# Reviewing a nanobody against a Pontibacter ACT domain protein

A lone tyrosine, set on a β-strand among charged side chains, marked this site on an ACT domain-containing protein from Pontibacter. The binder was a nanobody, numbered here sequentially along its chain. All structures and binding outcomes were computer predictions, not measurements.

Target sequence: MQTLKIYTENKIGVLEKVTTVFTRNRVNIMTLNLRANALQELSLISVSADISQELAQKVIPQLKRIIEVADAKLKEGSKL

Starting nanobody: EVQLVESGGGLVQAGGSLRLSCVASGIADYGYAIAWYRQPPGNERDWVATIVSDYIRYADSVKGRFTVSRDNAKNTLYLQMNSLEPEDTATYYCWDYDNYIWGQGTLVTVSS

Predicted starting complex, target first:
């Protein structure tokens, strides 16, 4: 189980773009948490999935190509 | 336990400069995803600037005058404020996107 942290702008369609990356890589999402707040410039999307660290490292660059995504990374403590 | 502590606020004349600091303690990512906000007297908190890795953004009202930077060795974020105006008078807060916490704030007063 790995958790990806995805820092995104609060814009229409961003969640769809994010989840599409997981679909394209044939990754089944186990949990997804989004906390959007009108006061905050960014939101944090946390996605947990049963994927290898190797596959997670391939998914991260794809997430970062999304224009609304400020960054994406593995959660510290998402270990082998 | 995670804490954010702002410092560097004070009284400055219009046209002057100040540098604010935000020190993160207990944060595993060393202030990885941090923003600066400000609350003018009697008003709501307004976004000022954000830094996440190499993603850096500013509110239109401060572009060209304010610069955010990071010193990972000191686990400290800075807000360099130049060409200060009376409208910049506010309590300045840092915000951690990972932990959903605010700092205590540091007051900046810009006199004409």
């Amino acid at each position: 189980m790995q958790t990806l942290k995805i820092y995104t702008e609060n814009k229409i369609g961003v969640l769809e773009k994010v989840t599409t990356v997981f679909t394209r890589n044939r990754v089944n999402i186990m949990t997804l948490n989004l906390r959007a707040n009108a006061l905050q410039e960014l939101s944090l999307i946390s996605v947990s999935a049963d994927i290898s660290q190797e596959l997670a490292q391939k998914v991260i660059p794809q997430l970062k190509r999304i224009i609304e995504v400020a960054d994406a990374k593995l959660k510290e403590g998402s270990k082998l | 336990e995670v804490q954010l502590v702002e410092s560097g606020g004070g009284l400055v004349q219009a046209g002057g400069s100040l540098r604010l600091s935000c020190v993160a303690s207990g944060i595993a990512d060393y202030g990885y995803a941090i923003a600066w906000y400000r609350q003018p007297p009697g008003n709501e908190r307004d976004w000022v600037a954000t830094i996440v890795s190499d993603y850096i953004r500013y509110a239109d009202s401060v572009k060209g005058r304010f610069t955010v930077s990071r010193d990972n060795a000191k686990n400290t974020l800075y807000l360099q404020m130049n060409s200060l105006e009376p409208e910049d008078t506010a309590t300045y807060y840092c915000w951690d996107y990972d932990n959903y916490i605010w700092g205590q704030g540091t007051l900046v007063t810009v006199s004409s």

The nanobody's Y32, A33, V52, Y97 and D98 initially surrounded that tyrosine, target Y7, while its framework and CDR2 met the target loop around E41. Each variant carried several swaps in the nanobody and was compared with the parent sequence, the best design up to that point.

## 1. A28→T/Y55→L/W95→F

With A28→T/Y55→L/W95→F applied, predicted binding stayed about flat, and the parent sequence was kept. In CDR2, leucine gave up Y55's hydrogen bonds to target E9 and E41, but binder R57 gained a salt bridge to E41, perhaps compensating. F95 in CDR3 still rested against target Q40, without tryptophan's hydrogen bond. Position 28 stayed off the interface.

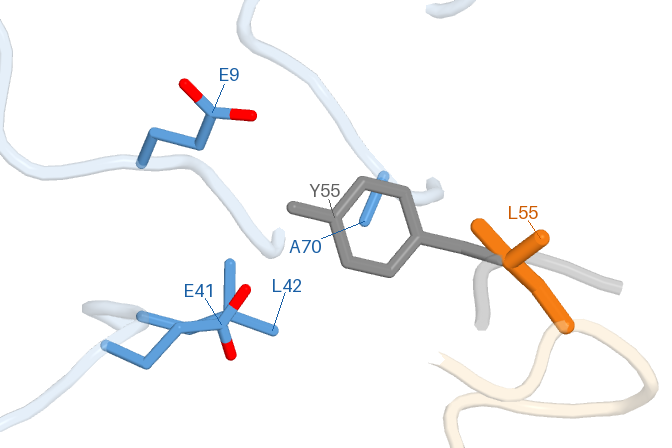
Y55→L near target E9, E41, L42 and A70, with the old side chain gray, the new one orange and target residues blue. Only one of the repeated predictions is pictured each time, with dashes for its possible hydrogen bonds; a bond that most other predictions lack is treated as absent in the text.

## 2. Y32→N/Y97→F

Modeled next was Y32→N/Y97→F, which appeared to impair binding. In CDR1, asparagine lost Y32's packing against target Y7 and its hydrogen bond to D71. In CDR3, phenylalanine preserved the packing against target Y7 and L42 but had no hydroxyl for L42's backbone. Either loss could have been responsible.

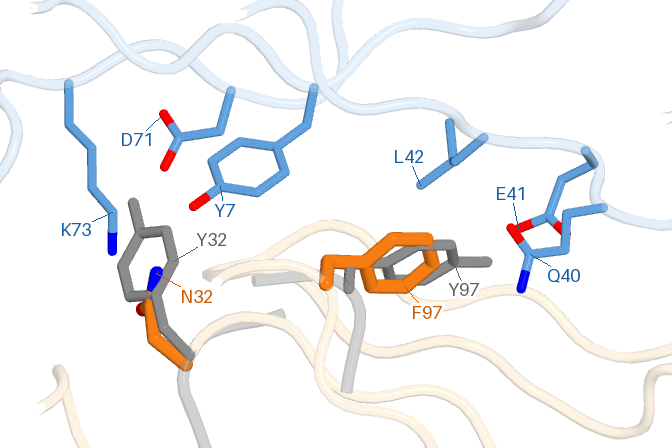
Y97→F and Y32→N beside target Y7, L42, D71 and K73.

## 3. V52→T/Y100→A

The binder was changed by V52→T/Y100→A, and predicted binding improved, making this the parent sequence. Threonine is about valine's size but carries a hydroxyl, and position 52 traded packing against target Y7 for a hydrogen bond to D71. Alanine still reached target R35 from CDR3. Binder W47 also gained a hydrogen bond to target E41, and binder D54 a salt bridge to target K64, so the benefit may have been shared.

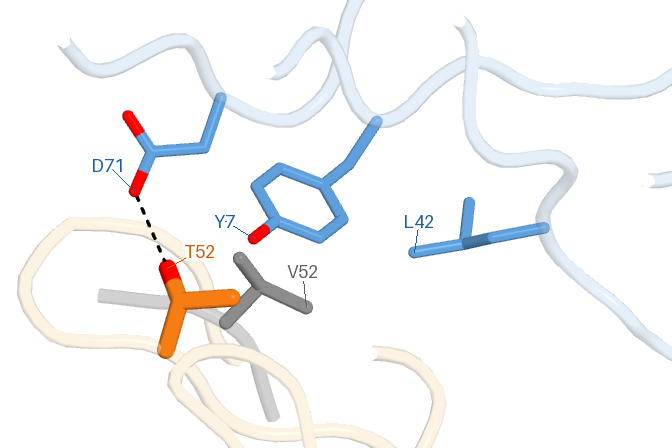
V52→T with target Y7, L42 and D71.

## 4. Y55→F/Y97→S

The bottom line on Y55→F/Y97→S was much poorer predicted binding, with no reliable complex. Phenylalanine removed the hydroxyl that had bonded to target E41. Serine lacked the length with which Y97 had lain against target Q40 and L42 and reached the loop's backbone. Since Y55's hydrogen bonds had been dispensable in variant 1, suspicion fell more on position 97.

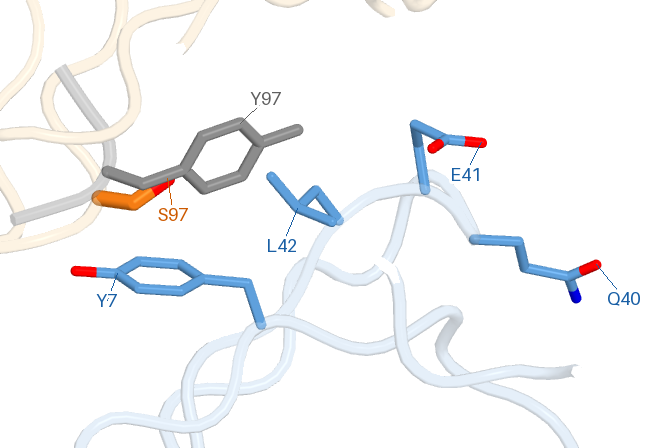
Y97→S near target Y7, Q40, E41 and L42.

## 5. T52→A/Y55→D/D98→E

T52→A/Y55→D/D98→E likely disfavored complex formation strongly, and no credible pose emerged. Alanine could not hydrogen-bond to target D71, and aspartate put a negative charge where Y55 had met target E41. Glutamate kept D98's charge, but its extra length may have upset the contacts with target K5 and Y7.

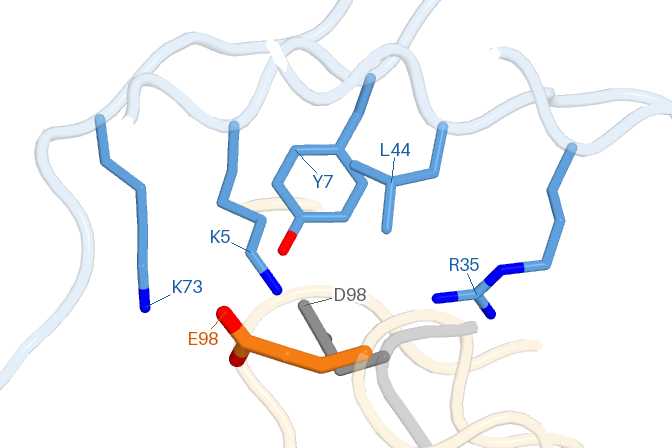
D98→E beside target K5, Y7, R35 and K73.

## 6. Y32→S/A33→T/Y97→L

Y32→S/A33→T/Y97→L was expected to weaken binding sharply. Serine only grazed target K73, where Y32 had covered Y7, D71 and K73. T33 still met target Y7, and L97 nestled against Y7, L42 and L44 but lost the hydrogen bonds to the loop's backbone. Hydrophobic contact apparently could not make up for the two tyrosines.

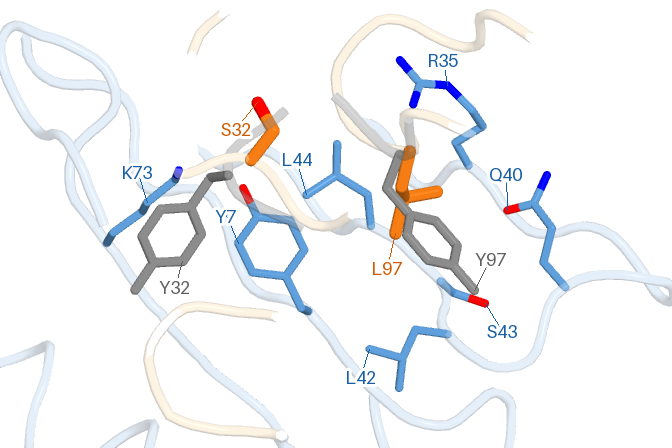
Y97→L and Y32→S among target Y7, L42, L44 and K73.

## 7. Y32→F/D54→Y/R57→G

With Y32→F/D54→Y/R57→G applied, predicted binding fell steeply. F32 retained its packing but lost the hydrogen bond to target D71. In CDR2, Y54 gave up the salt bridge to target K64, and G57 made no lasting contact. Binder W47 and T50 both stopped hydrogen-bonding to target E41, suggesting a broad loss of polar anchoring.

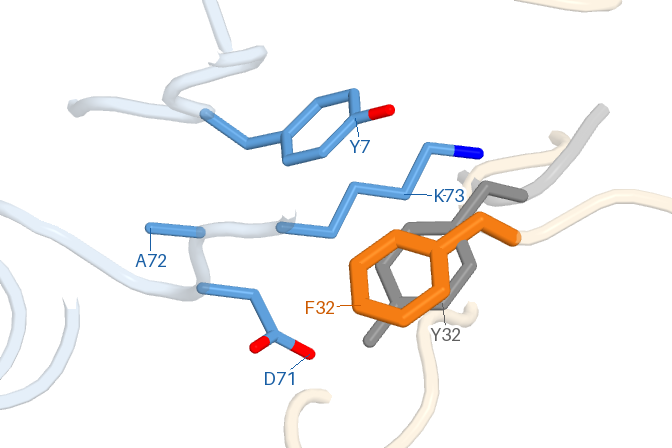
Y32→F against target Y7, D71 and K73.

## 8. Y32→L/T50→N/D54→N

The modeled combination Y32→L/T50→N/D54→N appeared to impair binding severely. Leucine reached only target K73, and N50 in CDR2 leaned on target L42 instead of bonding to E41. Neutral N54 removed a like-charge clash with target D71, but also the K64 salt bridge. Any relief was seemingly outweighed by the losses.

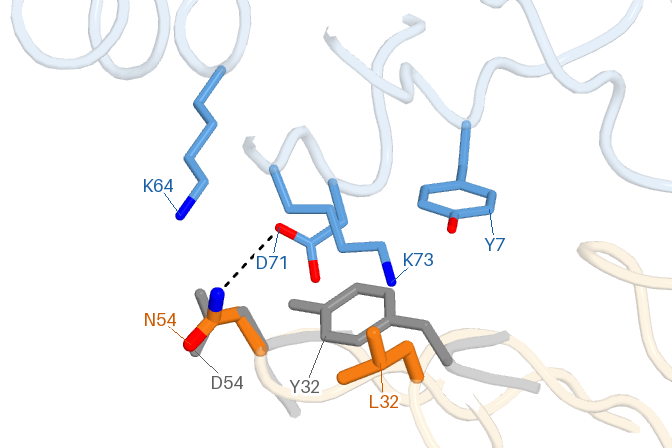
Y32→L and D54→N with target Y7, K64, D71 and K73.

## 9. Y30→I/S53→P/Y58→P

After the change Y30→I/S53→P/Y58→P, predicted binding was enhanced, and this became the parent sequence. The contacts did not explain it: positions 30 and 58 stayed clear of the target, and P53, like serine, only brushed target D71. The prolines may have stiffened CDR2 in a useful shape.

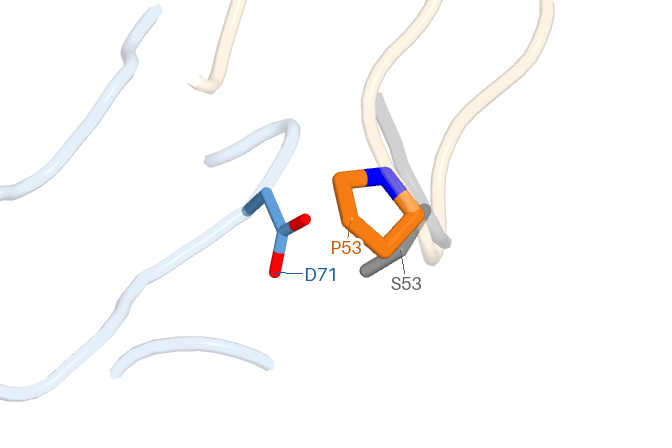
S53→P next to target D71.

## 10. Y32→I/A100→V

For Y32→I/A100→V, the prediction came down to poorer binding. Isoleucine kept contact with target Y7 and K73 but let go of D71, while valine sat more firmly against target R35. Neither that nor a new salt bridge from binder D54 to target K73 seemed enough to compensate.

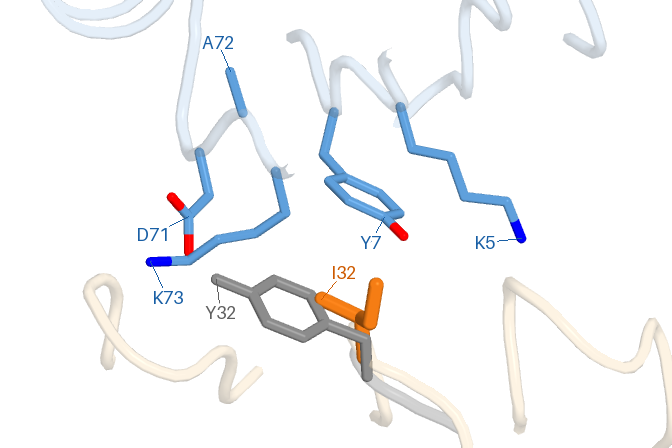
Y32→I near target Y7, D71 and K73.

## 11. I34→M/T52→V/R57→K

I34→M/T52→V/R57→K likely disfavored complex formation. M34 stayed off the interface, and lysine preserved the salt bridge R57 now made with target E9. Valine still touched target D71 but could not hydrogen-bond to it, and binder W47 lost its bond to target E41. This supported a role for the hydroxyl at 52, without isolating it.

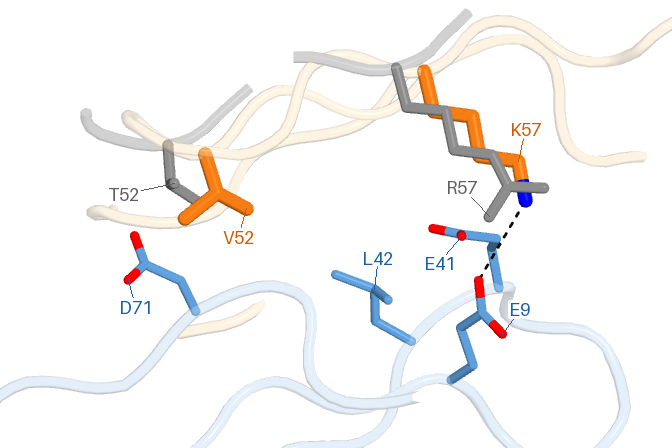
R57→K and T52→V with target E9, E41 and D71.

## 12. G31→A/Y32→H/Y55→H

G31→A/Y32→H/Y55→H was expected to improve binding and became the parent sequence. A31 gained a backbone hydrogen bond to target K73, and H55 moved from target E41 and A70 to D71. H32 made only glancing contact, but binder P53 now pressed against target Y7, D71 and K73, plausibly taking over Y32's role. The gain came despite binder D98 losing its salt bridge to target K5.

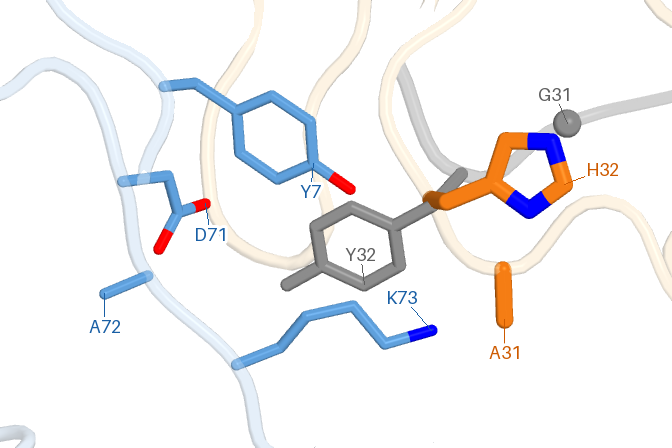
Y32→H and G31→A beside target Y7, D71 and K73.

## 13. T50→S/D54→G/D98→Y

Once T50→S/D54→G/D98→Y was applied, predicted binding dropped heavily, leaving no dependable pose. Serine kept a hydroxyl for target E41, but glycine removed the charge that paired with target K64. A bulky tyrosine may also have fitted poorly where D98 had hydrogen-bonded to target Y7.

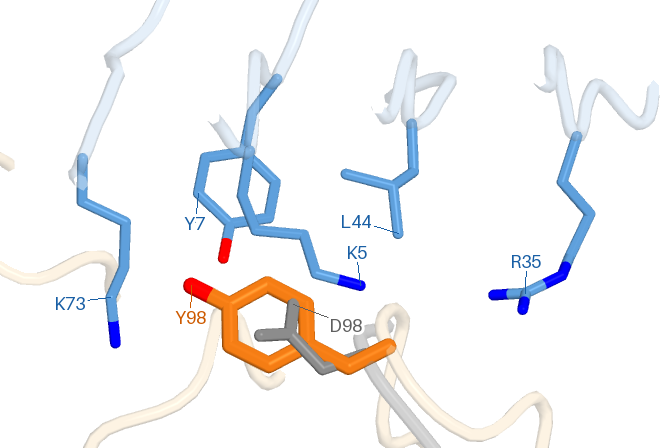
D98→Y near target K5, Y7 and R35, with the variant overlaid on the earlier design's pose.

## 14. D54→K/H55→K/A100→E

In the model, D54→K/H55→K/A100→E appeared to impair binding greatly. K55 formed a salt bridge with target E9 and E100 with target R35, while K54 left the K64 pairing for backbone bonds to target K64, I66 and V69. However, the pose shifted, pulling binder A31 from target K73 and binder A33 from target Y7. The new charge pairs seemingly cost the existing fit.

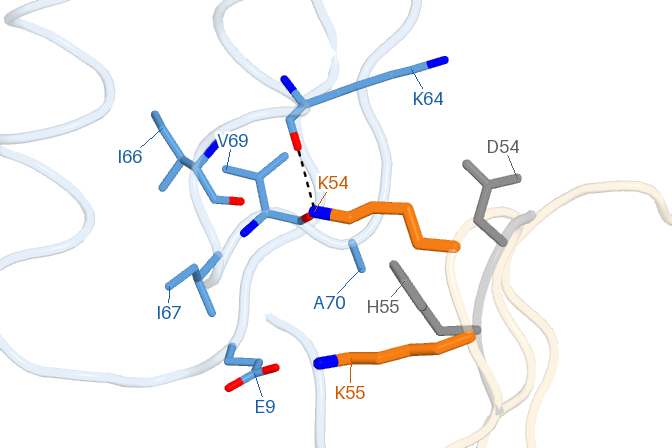
D54→K and H55→K near target E9, K64, I66 and V69, with the old binder overlaid on the new pose.

## 15. A31→D/A33→I/R57→V

The swaps A31→D/A33→I/R57→V were followed by a large predicted impairment, with no trustworthy complex. Valine could not replace R57's salt bridges, which by now reached both target E9 and E41. Isoleucine may have crowded target Y7, and the effect of aspartate near target K73 was unclear.

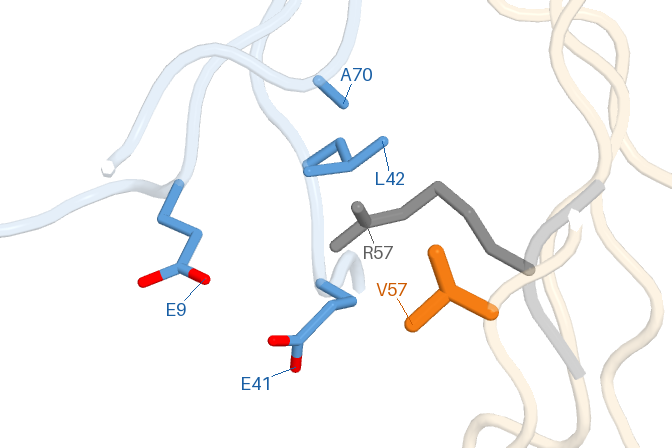
R57→V with target E9, E41 and A70.

## 16. T50→V/T52→V/D98→I

The verdict on T50→V/T52→V/D98→I was far poorer predicted binding, without a convincing pose. The three original side chains had hydrogen-bonded to target E41, D71 and Y7, respectively. Their nonpolar replacements would probably have covered those polar groups without satisfying them.

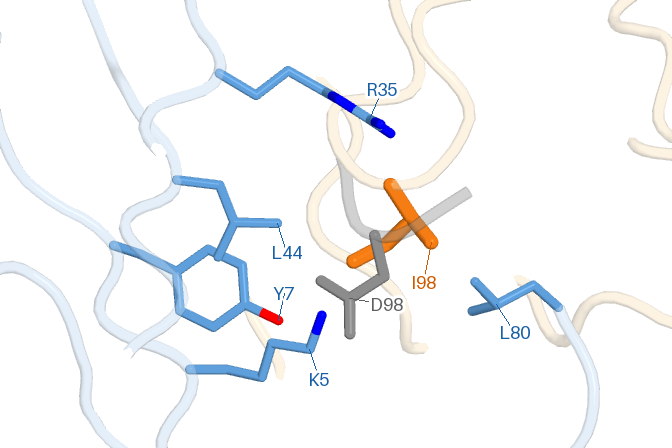
D98→I near target K5, Y7 and R35.

## 17. A31→V/T50→Y/R57→S

A31→V/T50→Y/R57→S likely disfavored complex formation markedly. V31 kept the backbone bond to target K73. Y50 spread across target E41, L42 and A70 but lost threonine's hydrogen bond, and S57 fell out of contact. With binder W47's bond gone too, target E41 had lost its polar partners, a probable cause.

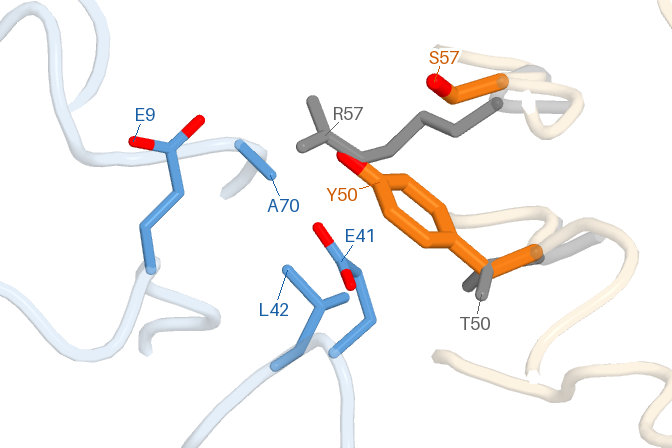
T50→Y and R57→S among target E9, E41, L42 and A70.

## 18. A33→M/R57→K/D98→A

A33→M/R57→K/D98→A was expected to weaken binding drastically, and no reliable pose was found. Methionine added bulk against target Y7, while alanine removed D98's hydrogen bond to it. Lysine kept the positive charge, though it may have spanned target E9 and E41 less well than arginine's broad guanidinium group.

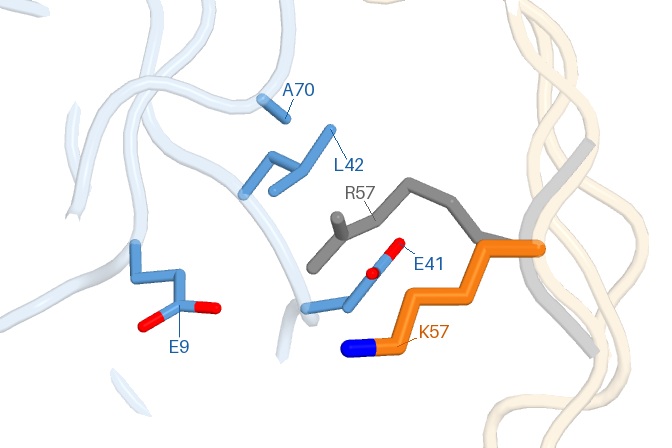
R57→K near target E9 and E41, with the variant overlaid on the earlier design's pose.

## 19. T50→Y/T52→R/R57→H

With T50→Y/T52→R/R57→H applied, predicted binding went far down, and the complex could not be placed with confidence. Large side chains replaced the compact threonines at target E41 and D71, probably crowding the interface. Histidine, shorter and mostly neutral, was unlikely to sustain R57's salt bridges.

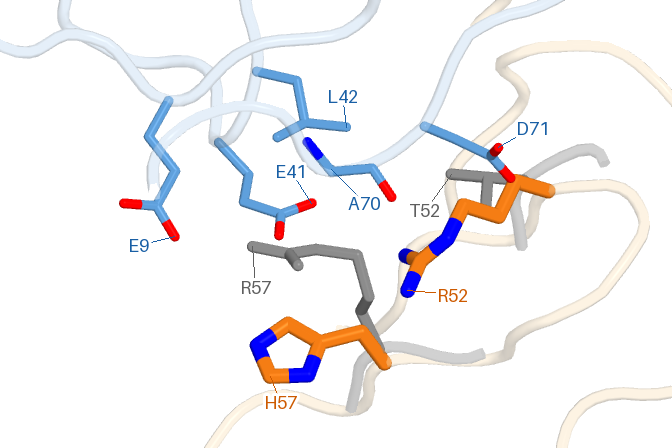
R57→H and T52→R near target E9, E41 and D71, with the variant overlaid on the earlier design's pose.

## What the predictions favored

Variant 12 was the best overall, with a confidently modeled interface and far better predicted binding than the start. It carried Y30→I/G31→A/Y32→H/V52→T/S53→P/Y55→H/Y58→P/Y100→A.

Final nanobody: EVQLVESGGGLVQAGGSLRLSCVASGIADIAHAIAWYRQPPGNERDWVATITPDHIRPADSVKGRFTVSRDNAKNTLYLQMNSLEPEDTATYYCWDYDNAIWGQGTLVTVSS

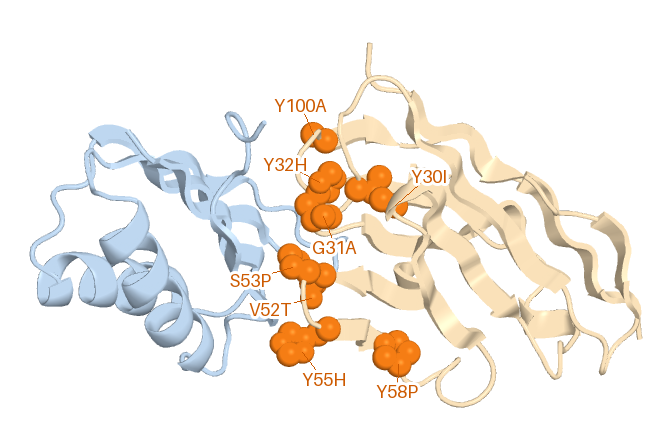
The final complex, with the target pale blue, the binder pale orange and side chains that differ from the start as orange spheres.

No swap was tested alone, so these preferences were inferred from combinations. The predictions favored polar partners for the target's acidic residues: binder W47 and T50 hydrogen-bonding to E41, binder R57 bridging E9 and E41, and a small hydroxyl at binder position 52 for D71. Binder D54 paired with target K64 and was worth keeping despite its closeness to D71.

Around target Y7, they favored a small A33, a close-fitting P53 and a hydrogen-bonding D98 on the binder. Binder Y97 suited target L42, offering a ring for its side chain and a hydroxyl for its backbone. Histidines at 32 and 55 were accommodated when introduced with A31, whose backbone met target K73.

The changes to avoid were added bulk at binder positions 33, 50 and 52, nonpolar replacements for the threonines, and charge swaps that displaced the pose. Every variant that altered binder A33, T50, D54, R57, Y97 or D98 was predicted to bind less well than its parent sequence.